Designing a nanobody against acylphosphatase

The target is acylphosphatase, a small enzyme that hydrolyzes acyl phosphates, and the binder is a 112-residue nanobody. Every structure and binding outcome here is a computational estimate, and none has been measured.

Target sequence: MSEQTEDRRRAHVFVTGRVQGVFFRATTRDRAEAVGVDGWVRNLEDGRVEAVFEGTDEQVTEMVEFCHEGSPAASVEAVEVEREPPEGLSGFDVRR

Starting nanobody: EVQLVESGGGLVQAGGSLRLSCVASGITLDDRQLAWYRQPPGNERDWVATILDDDTAYADSVKGRFTVSRDNAKNTLYLQMNSLEPEDTATYYCWDFRNRIWGQGTLVTVSS

Predicted complex (target, then binder):
Amino acid sequence: MSEQTEDRRRAHVFVTGRVQGVFFRATTRDRAEAVGVDGWVRNLEDGRVEAVFEGTDEQVTEMVEFCHEGSPAASVEAVEVEREPPEGLSGFDVRR
Amino acid sequence: EVQLVESGGGLVQAGGSLRLSCVASGITLDDRQLAWYRQPPGNERDWVATILDDDTAYADSVKGRFTVSRDNAKNTLYLQMNSLEPEDTATYYCWDFRNRIWGQGTLVTVSS
């Protein structure tokens, strides 16, 4: 077994609510950088926010918990989470 | 060392105005998400306002009365508070989302 991948997890997340135009993506990036998680976040045309988090189980769990809170101006109604095999992402991006 | 220093608090009568300042050092305010929070006596910190670039957002309780702004040349975040009410009495803090640091706070007391 490889030490480099034994604790790496990936969560694919969809956030529903008043979550666009409320600094959600910027707040997610700032939190991801503080936690040390890799991934990305973007707005979907249907009004949801989509994100991917890769890191240790603890890091990913913390980011999923953050998504239930969101940015201060957000009103989160639902968070859908799918676990996926890691892709080896590096850094955290805000996507269009 | 990154520091945020709030000032401008004081005693003001209901209906009055105050302008708070938050001077940053060790960082620049360009492209930075910054916020004001307040802590009423005996209560938790509540979000007041956020600014990122030219975009702003406000808590419902302060919309139309408070305005957040910044002056990048002076490395200063401002909170203009108008039509103050006794419920606005609190210690006001600025917050930097990126470094996750608070200032020391400045006390605002609104008398009836």
């Amino acid at each position: 077994m490889s030490e480099q991948t034994e604790d790496r997890r990936r969560a694919h997340v969809f956030v529903t609510g008043r979550v666009q135009g409320v600094f959600f993506r910027a707040t997610t990036r700032d939190r991801a950088e503080a936690v040390g998680v890799d991934g990305w976040v973007r707005n979907l045309e249907d009004g949801r926010v989509e994100a991917v988090f890769e890191g240790t189980d603890e890091q990913v769990t913390e980011m999923v918990e953050f998504c239930h809170e969101g940015s201060p101006a957000a009103s989160v109604e639902a968070v859908e989470v799918e676990r996926e095999p890691p892709e080896g992402l590096s850094g955290f991006d805000v996507r269009r | 060392e990154v520091q945020l220093v709030e000032s401008g608090g004081g005693l003001v009568q209901a209906g009055g105005s105050l302008r708070l300042s938050c001077v940053a050092s060790g960082i620049t305010l360009d492209d930075r998400q910054l916020a004001w929070y307040r802590q009423p006596p005996g209560n938790e910190r509540d979000w007041v306002a956020t600014i990122l670039d030219d975009d702003t957002a406000y808590a419902d309780s302060v919309k139309g009365r408070f305005t957040v702004s910044r002056d990048n040349a002076k490395n200063t975040l401002y909170l203009q508070m108008n039509s103050l009410e006794p419920e606005d009495t609190a210690t006001y803090y600025c917050w930097d989302f990126r470094n996750r640091i608070w200032g020391q706070g400045t006390l605002v007391t609104v008398s009836s």

Residues are numbered sequentially along each chain, not by an antibody scheme.

The starting design sits against a target helix and the loops beside it. Its CDR2 residues T50, L52, D55 and A57 gather around the target's F23, while framework W47 rests on the target's P72 and A73. In CDR1, Q33 hydrogen-bonds to T27 and D30 of the target helix, and CDR3's F97 lies against those same residues and P72. The binder's R98 and R100 sit near like charges, the target's R29 and R31 respectively.

Each mutant is built on and compared with the incumbent, the best design so far. Replacements always refer to the binder.

1. F97Y adds a hydroxyl to the CDR3 ring that touches the target's T27, D30 and P72. The mutant is predicted to bind worse. It has no reliable modelled pose, so its contacts cannot be read, but the site may have little room for an extra polar group.

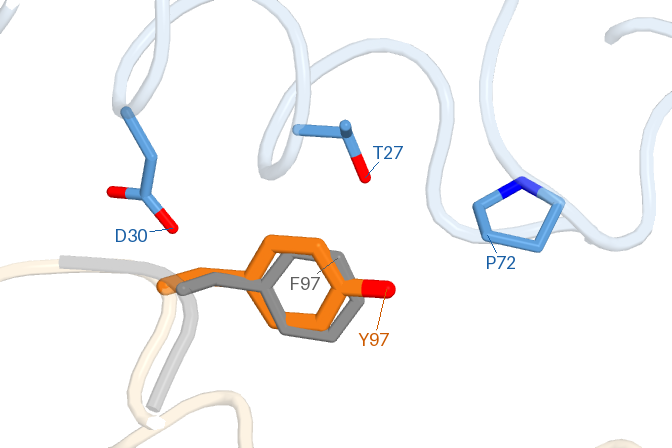
F97Y beside the target's T27, D30 and P72, with the old side chain in gray, the new one in orange and target residues in blue. The close-ups each come from a single predicted structure, whose polar contacts are dashed; the text goes by what most predictions agree on, which may be fewer bonds.

2. A57L enlarges a small CDR2 side chain that touches the target's F23. This is computed to be favorable, and the mutant becomes the incumbent. Leucine keeps the F23 contact and also reaches the target's V22, probably burying hydrophobic surface that alanine is too short to cover.

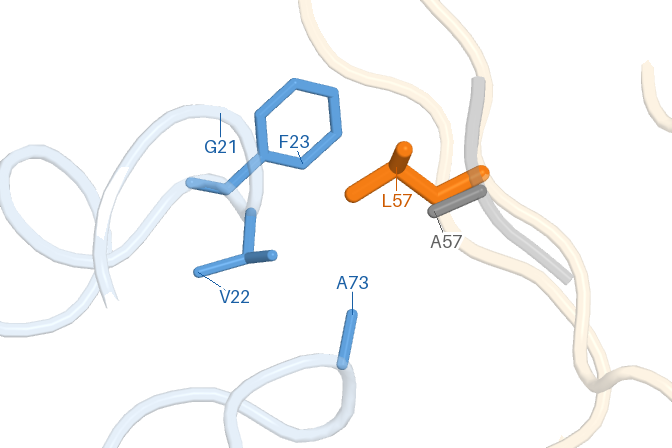
A57L with the target's G21, V22, F23 and A73.

3. L57V shortens the leucine that spans the target's V22 and F23. The mutant scores below the incumbent, so leucine stays. Valine touches F23 but misses V22, just as alanine does, which suggests that this position needs reach as well as hydrophobicity.

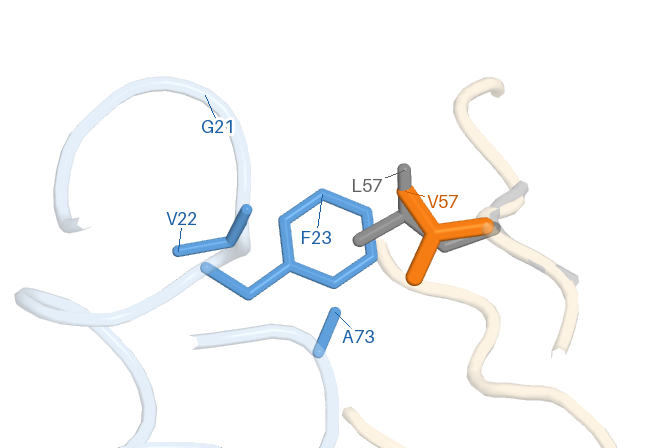
L57V with the target's G21, V22, F23 and A73.

4. L52P puts proline in place of another CDR2 leucine resting on the target's F23. Predicted binding is far worse, and no dependable pose emerges. Proline removes leucine's projecting side chain and restricts the backbone, either of which could unsettle the fit around F23.

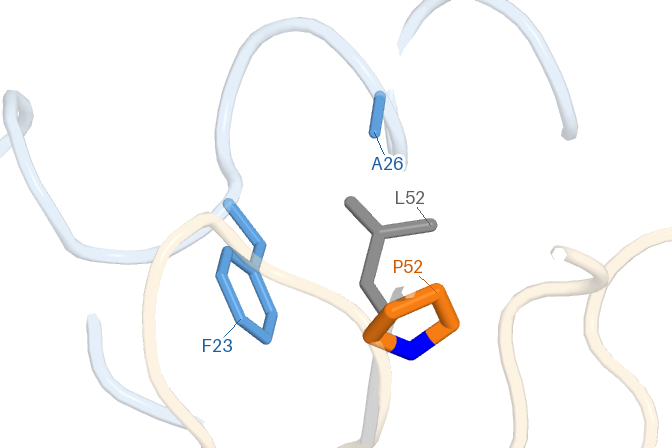
L52P laid onto the incumbent's pose, with the target's F23 and A26.

5. L52I+F97L changes both the leucine against the target's F23 and the ring against its T27, D30 and P72. The pair is computed to be strongly unfavorable, and the model cannot place the binder with confidence. Both new side chains are hydrophobic, so shape probably matters, though the loss cannot be assigned to either one.

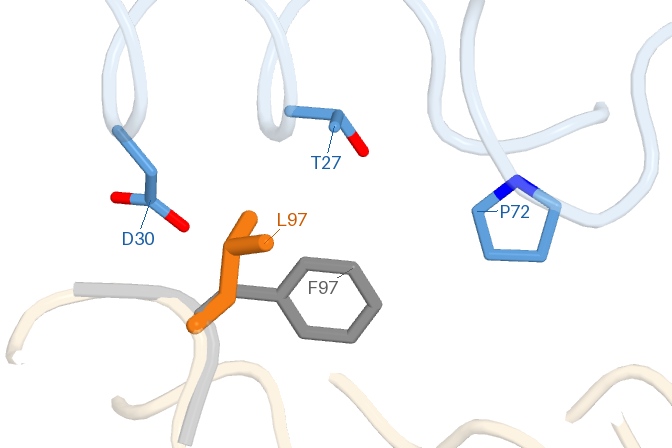
F97L laid onto the incumbent's pose, with the target's T27, D30 and P72.

6. T50S removes a methyl group from a CDR2 residue touching the target's F23. The mutant is predicted to bind better and takes over as incumbent, carrying L57 with it. Serine still touches F23, while the binder's Q33 loses its hydrogen bond to the target's D30. These contacts do not explain the gain, although a smaller side chain may let F23 settle more comfortably.

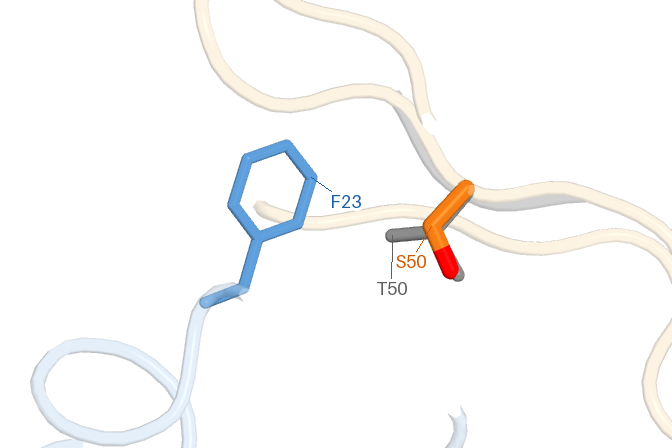
T50S beside the target's F23.

7. L52G strips away the leucine side chain that lies against the target's F23. The result scores far below the incumbent. Glycine only grazes F23, and the return of the hydrogen bond between binder Q33 and target D30 does not compensate. Together with the proline result, this suggests that leucine supplies important hydrophobic cover, and perhaps helps hold the loop's shape.

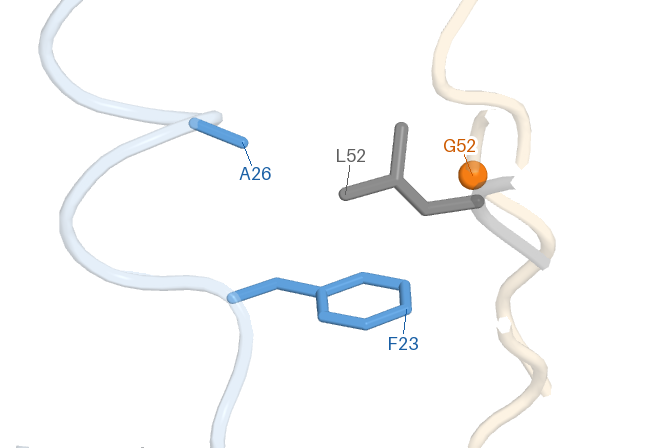
L52G with the target's F23 and A26.

8. D31G+F97Y pairs a change at a CDR1 aspartate that has no stable target contact with tyrosine at the ring touching the target's T27, D30 and P72. The combination is computed to be unfavorable. G31 stays out of contact, and Y97 keeps the same neighbors as phenylalanine. The result agrees with the earlier loss for F97Y alone, but the glycine's share is unknown.

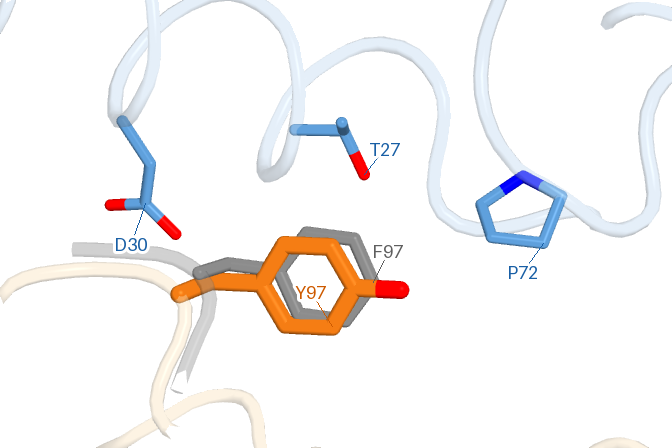
F97Y with the target's T27, D30 and P72.

9. F97Q+R100D replaces the ring against the target's T27, D30 and P72, and reverses the charge of an arginine that in the incumbent touches the target's R31. This mutant is predicted to bind far worse. Q97 retains only T27, and D100 forms no lasting contact despite being opposite in charge to R31. The binder's W95 now meets the target's P72, but the lost packing at the two changed positions probably outweighs that.

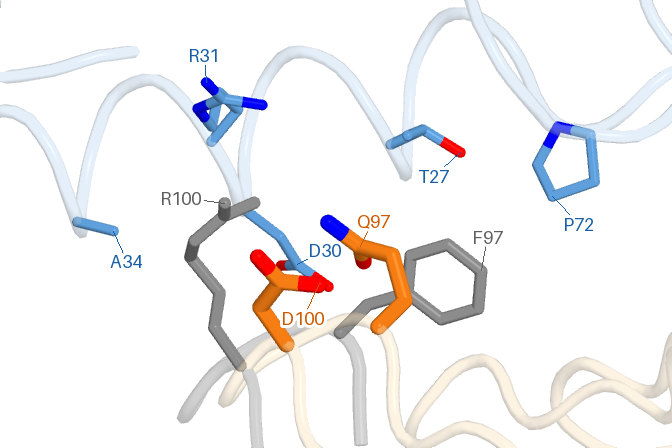
F97Q+R100D with the target's T27, D30, R31, A34 and P72.

10. S50R+D55Y puts larger side chains at two CDR2 positions that touch the target's F23. The mutant falls far below the incumbent in the predictions, with no trustworthy pose. Crowding around F23 is plausible, particularly since position 50 favors serine over even threonine, but the two replacements are not separated here.

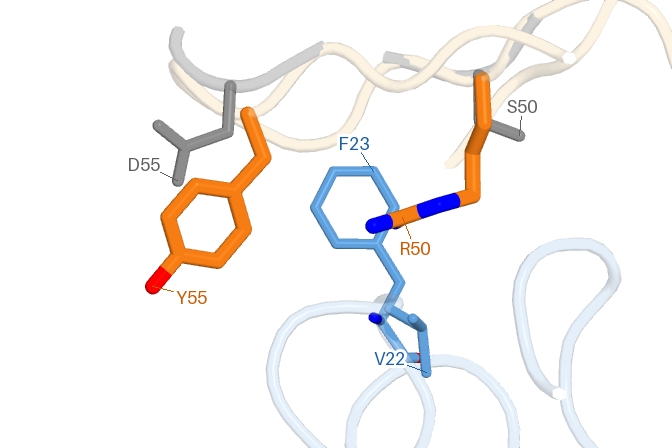
S50R+D55Y laid onto the incumbent's pose, with the target's V22 and F23.

11. F97W offers a larger aromatic ring where phenylalanine meets the target's T27, D30 and P72. Binding is predicted to be worse. Tryptophan touches the same residues, so the contacts alone give no reason. As with tyrosine, the added bulk and polar group may simply fit less well.

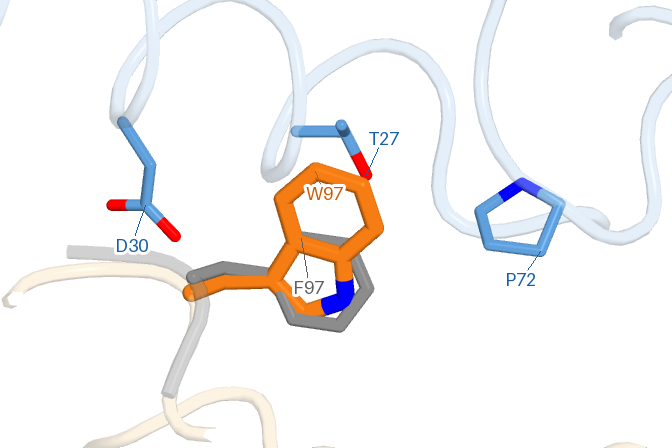
F97W with the target's T27, D30 and P72.

12. R100L removes the positive charge from the CDR3 side chain lying along the target's R31. The mutant scores about level with the incumbent, which keeps its arginine. Leucine touches the target's R31 and A34. Since removing the like charge brings no clear gain, this position may contribute mainly through packing, which both leucine and arginine's long carbon chain can provide.

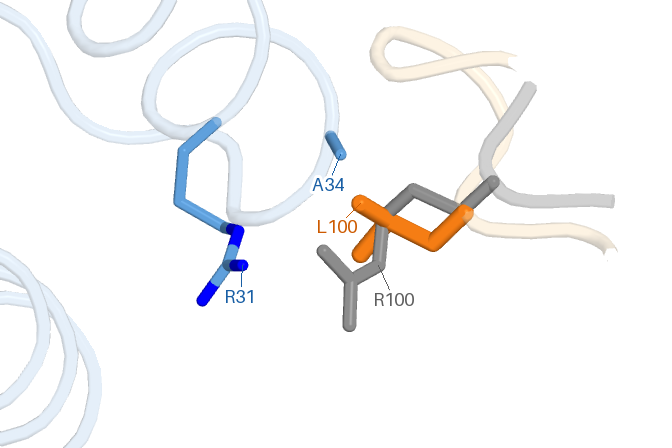
R100L with the target's R31 and A34.

13. F97R puts a flexible, charged side chain in place of the ring on the target's T27, D30 and P72. It is computed to be highly unfavorable, and the binder's placement becomes uncertain. Arginine could in principle pair with D30, but the site appears to prefer a flat, nonpolar surface.

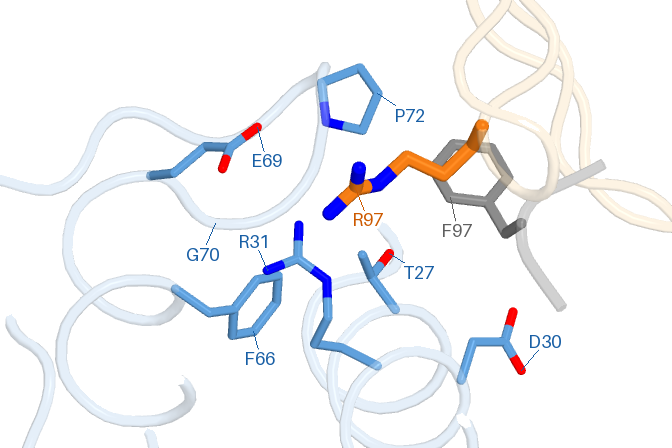
F97R with the target's T27, D30, R31, F66, E69, G70 and P72.

14. Q33L+R98N changes the glutamine that touches the target's F23 and hydrogen-bonds to its T27, along with the arginine near the target's R29. The mutant is predicted to bind much worse. L33 contacts the target's F23 and P72, the binder's Y37 also reaches P72, and N98 just brushes the target's D30. Leucine cannot make the T27 hydrogen bond, which is one likely cost, but losing the arginine could matter too.

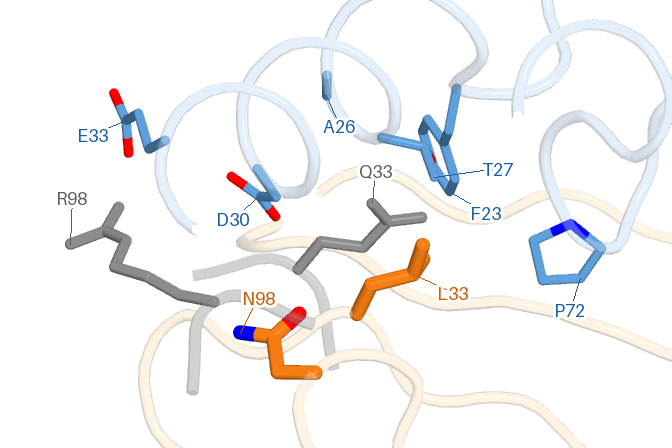
Q33L+R98N with the target's F23, A26, T27, D30, E33 and P72.

15. D55Y+R98F brings aromatic rings to the aspartate touching the target's F23 and the arginine near its R29. The pair scores below the incumbent. Y55 keeps the F23 contact, and F98 lies against the target's D30 and E33, acidic neighbors that may suit arginine better. Neither replacement is isolated, but a pose survives with Y55 here, hinting that S50R is the more disruptive part of mutant 10.

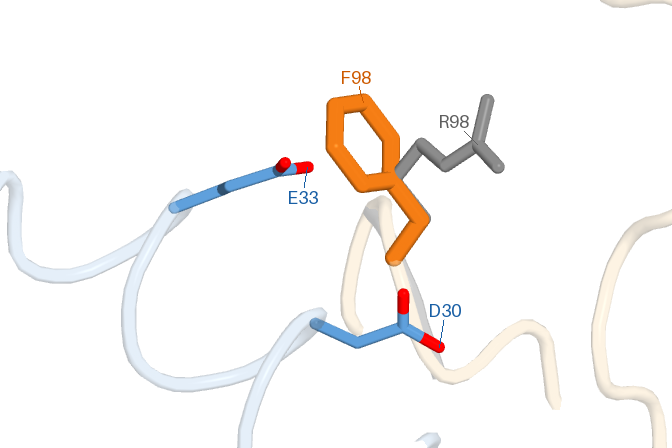
R98F with the target's D30 and E33.

16. D31N+I51R neutralizes the CDR1 aspartate that has no stable target contact and replaces a CDR2 isoleucine that only skims the target's F23. The pair is computed to be favorable, and both replacements join L57 and S50 in the new incumbent. N31 lightly touches the target's R29, and R51 remains at the fringe of F23. Such faint contacts do not explain the gain. A shift in loop shape or overall charge is possible, and neither replacement can be credited alone.

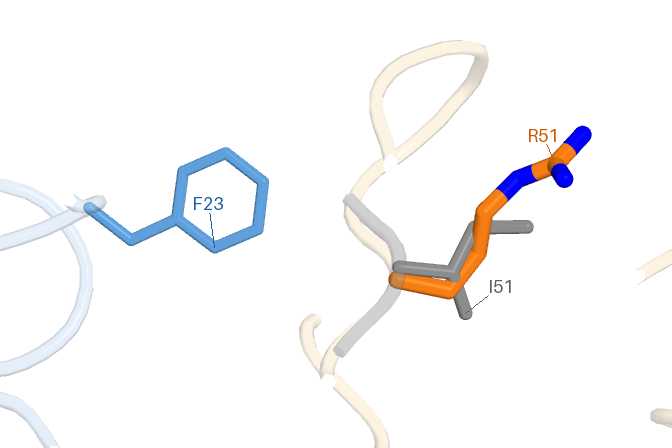
I51R near the target's F23.

17. R100G removes the side chain that now lies against the target's R31 and A34. The mutant is predicted to bind worse, and the incumbent stands. Glycine makes no lasting contact with the target. Leucine and glycine both remove the like charge, but only leucine preserves packing and predicted binding, so contact with this stretch of helix seems to be what counts.

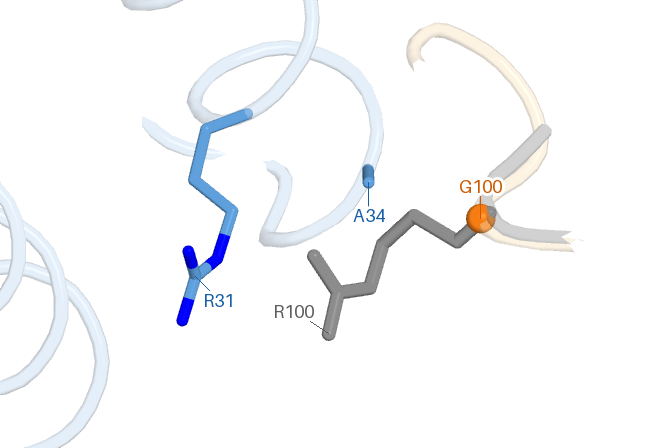
R100G with the target's R31 and A34.

The best design overall is mutant 16, which carries D31N+T50S+I51R+A57L. It has a confidently modelled interface and is predicted to bind far better than the start. In this model, the binder's R98 remains near the target's R29 but also forms salt bridges with its D30 and E33.

Final nanobody: EVQLVESGGGLVQAGGSLRLSCVASGITLDNRQLAWYRQPPGNERDWVASRLDDDTLYADSVKGRFTVSRDNAKNTLYLQMNSLEPEDTATYYCWDFRNRIWGQGTLVTVSS

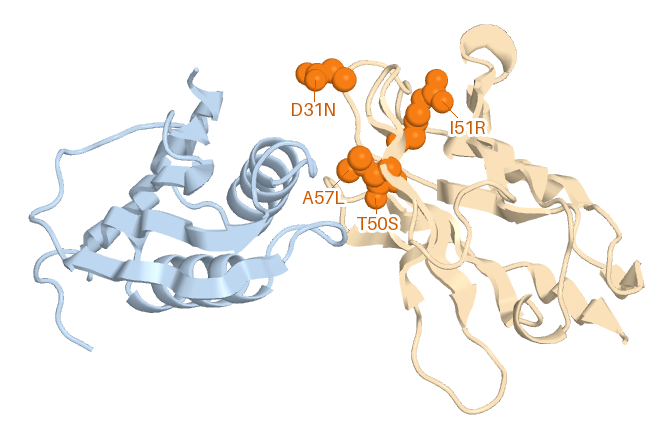
The whole final complex, with the target in pale blue, the binder in pale orange and the side chains that differ from the start as orange spheres.

The predictions favor a binder that fits closely around the target's F23. That means leucine at 52, a small serine at 50, and a leucine at 57 long enough to reach the target's V22. D55 completes this group, and W47 covers the target's P72 and A73, though neither is tested alone. N31 and R51 are favored as a pair, for reasons that remain unclear.

Along the target helix, the predictions favor phenylalanine at binder position 97, against T27, D30 and the neighboring P72. Every mutant that changes it scores lower. They also support keeping Q33 for its hydrogen bond to the target's T27 and R98 for the target's acidic D30 and E33, although that evidence comes from paired replacements. Position 100 needs a side chain that can lie against the target's R31 and A34, with arginine and leucine about equal.

The changes to avoid, by these predictions, are proline or glycine at 52, a shorter side chain at 57, a bulkier or more polar one at 97, glycine at 100 and, probably, a large residue at 50. Removing a nearby like charge is no guarantee of better predicted binding, especially when packing is lost with it.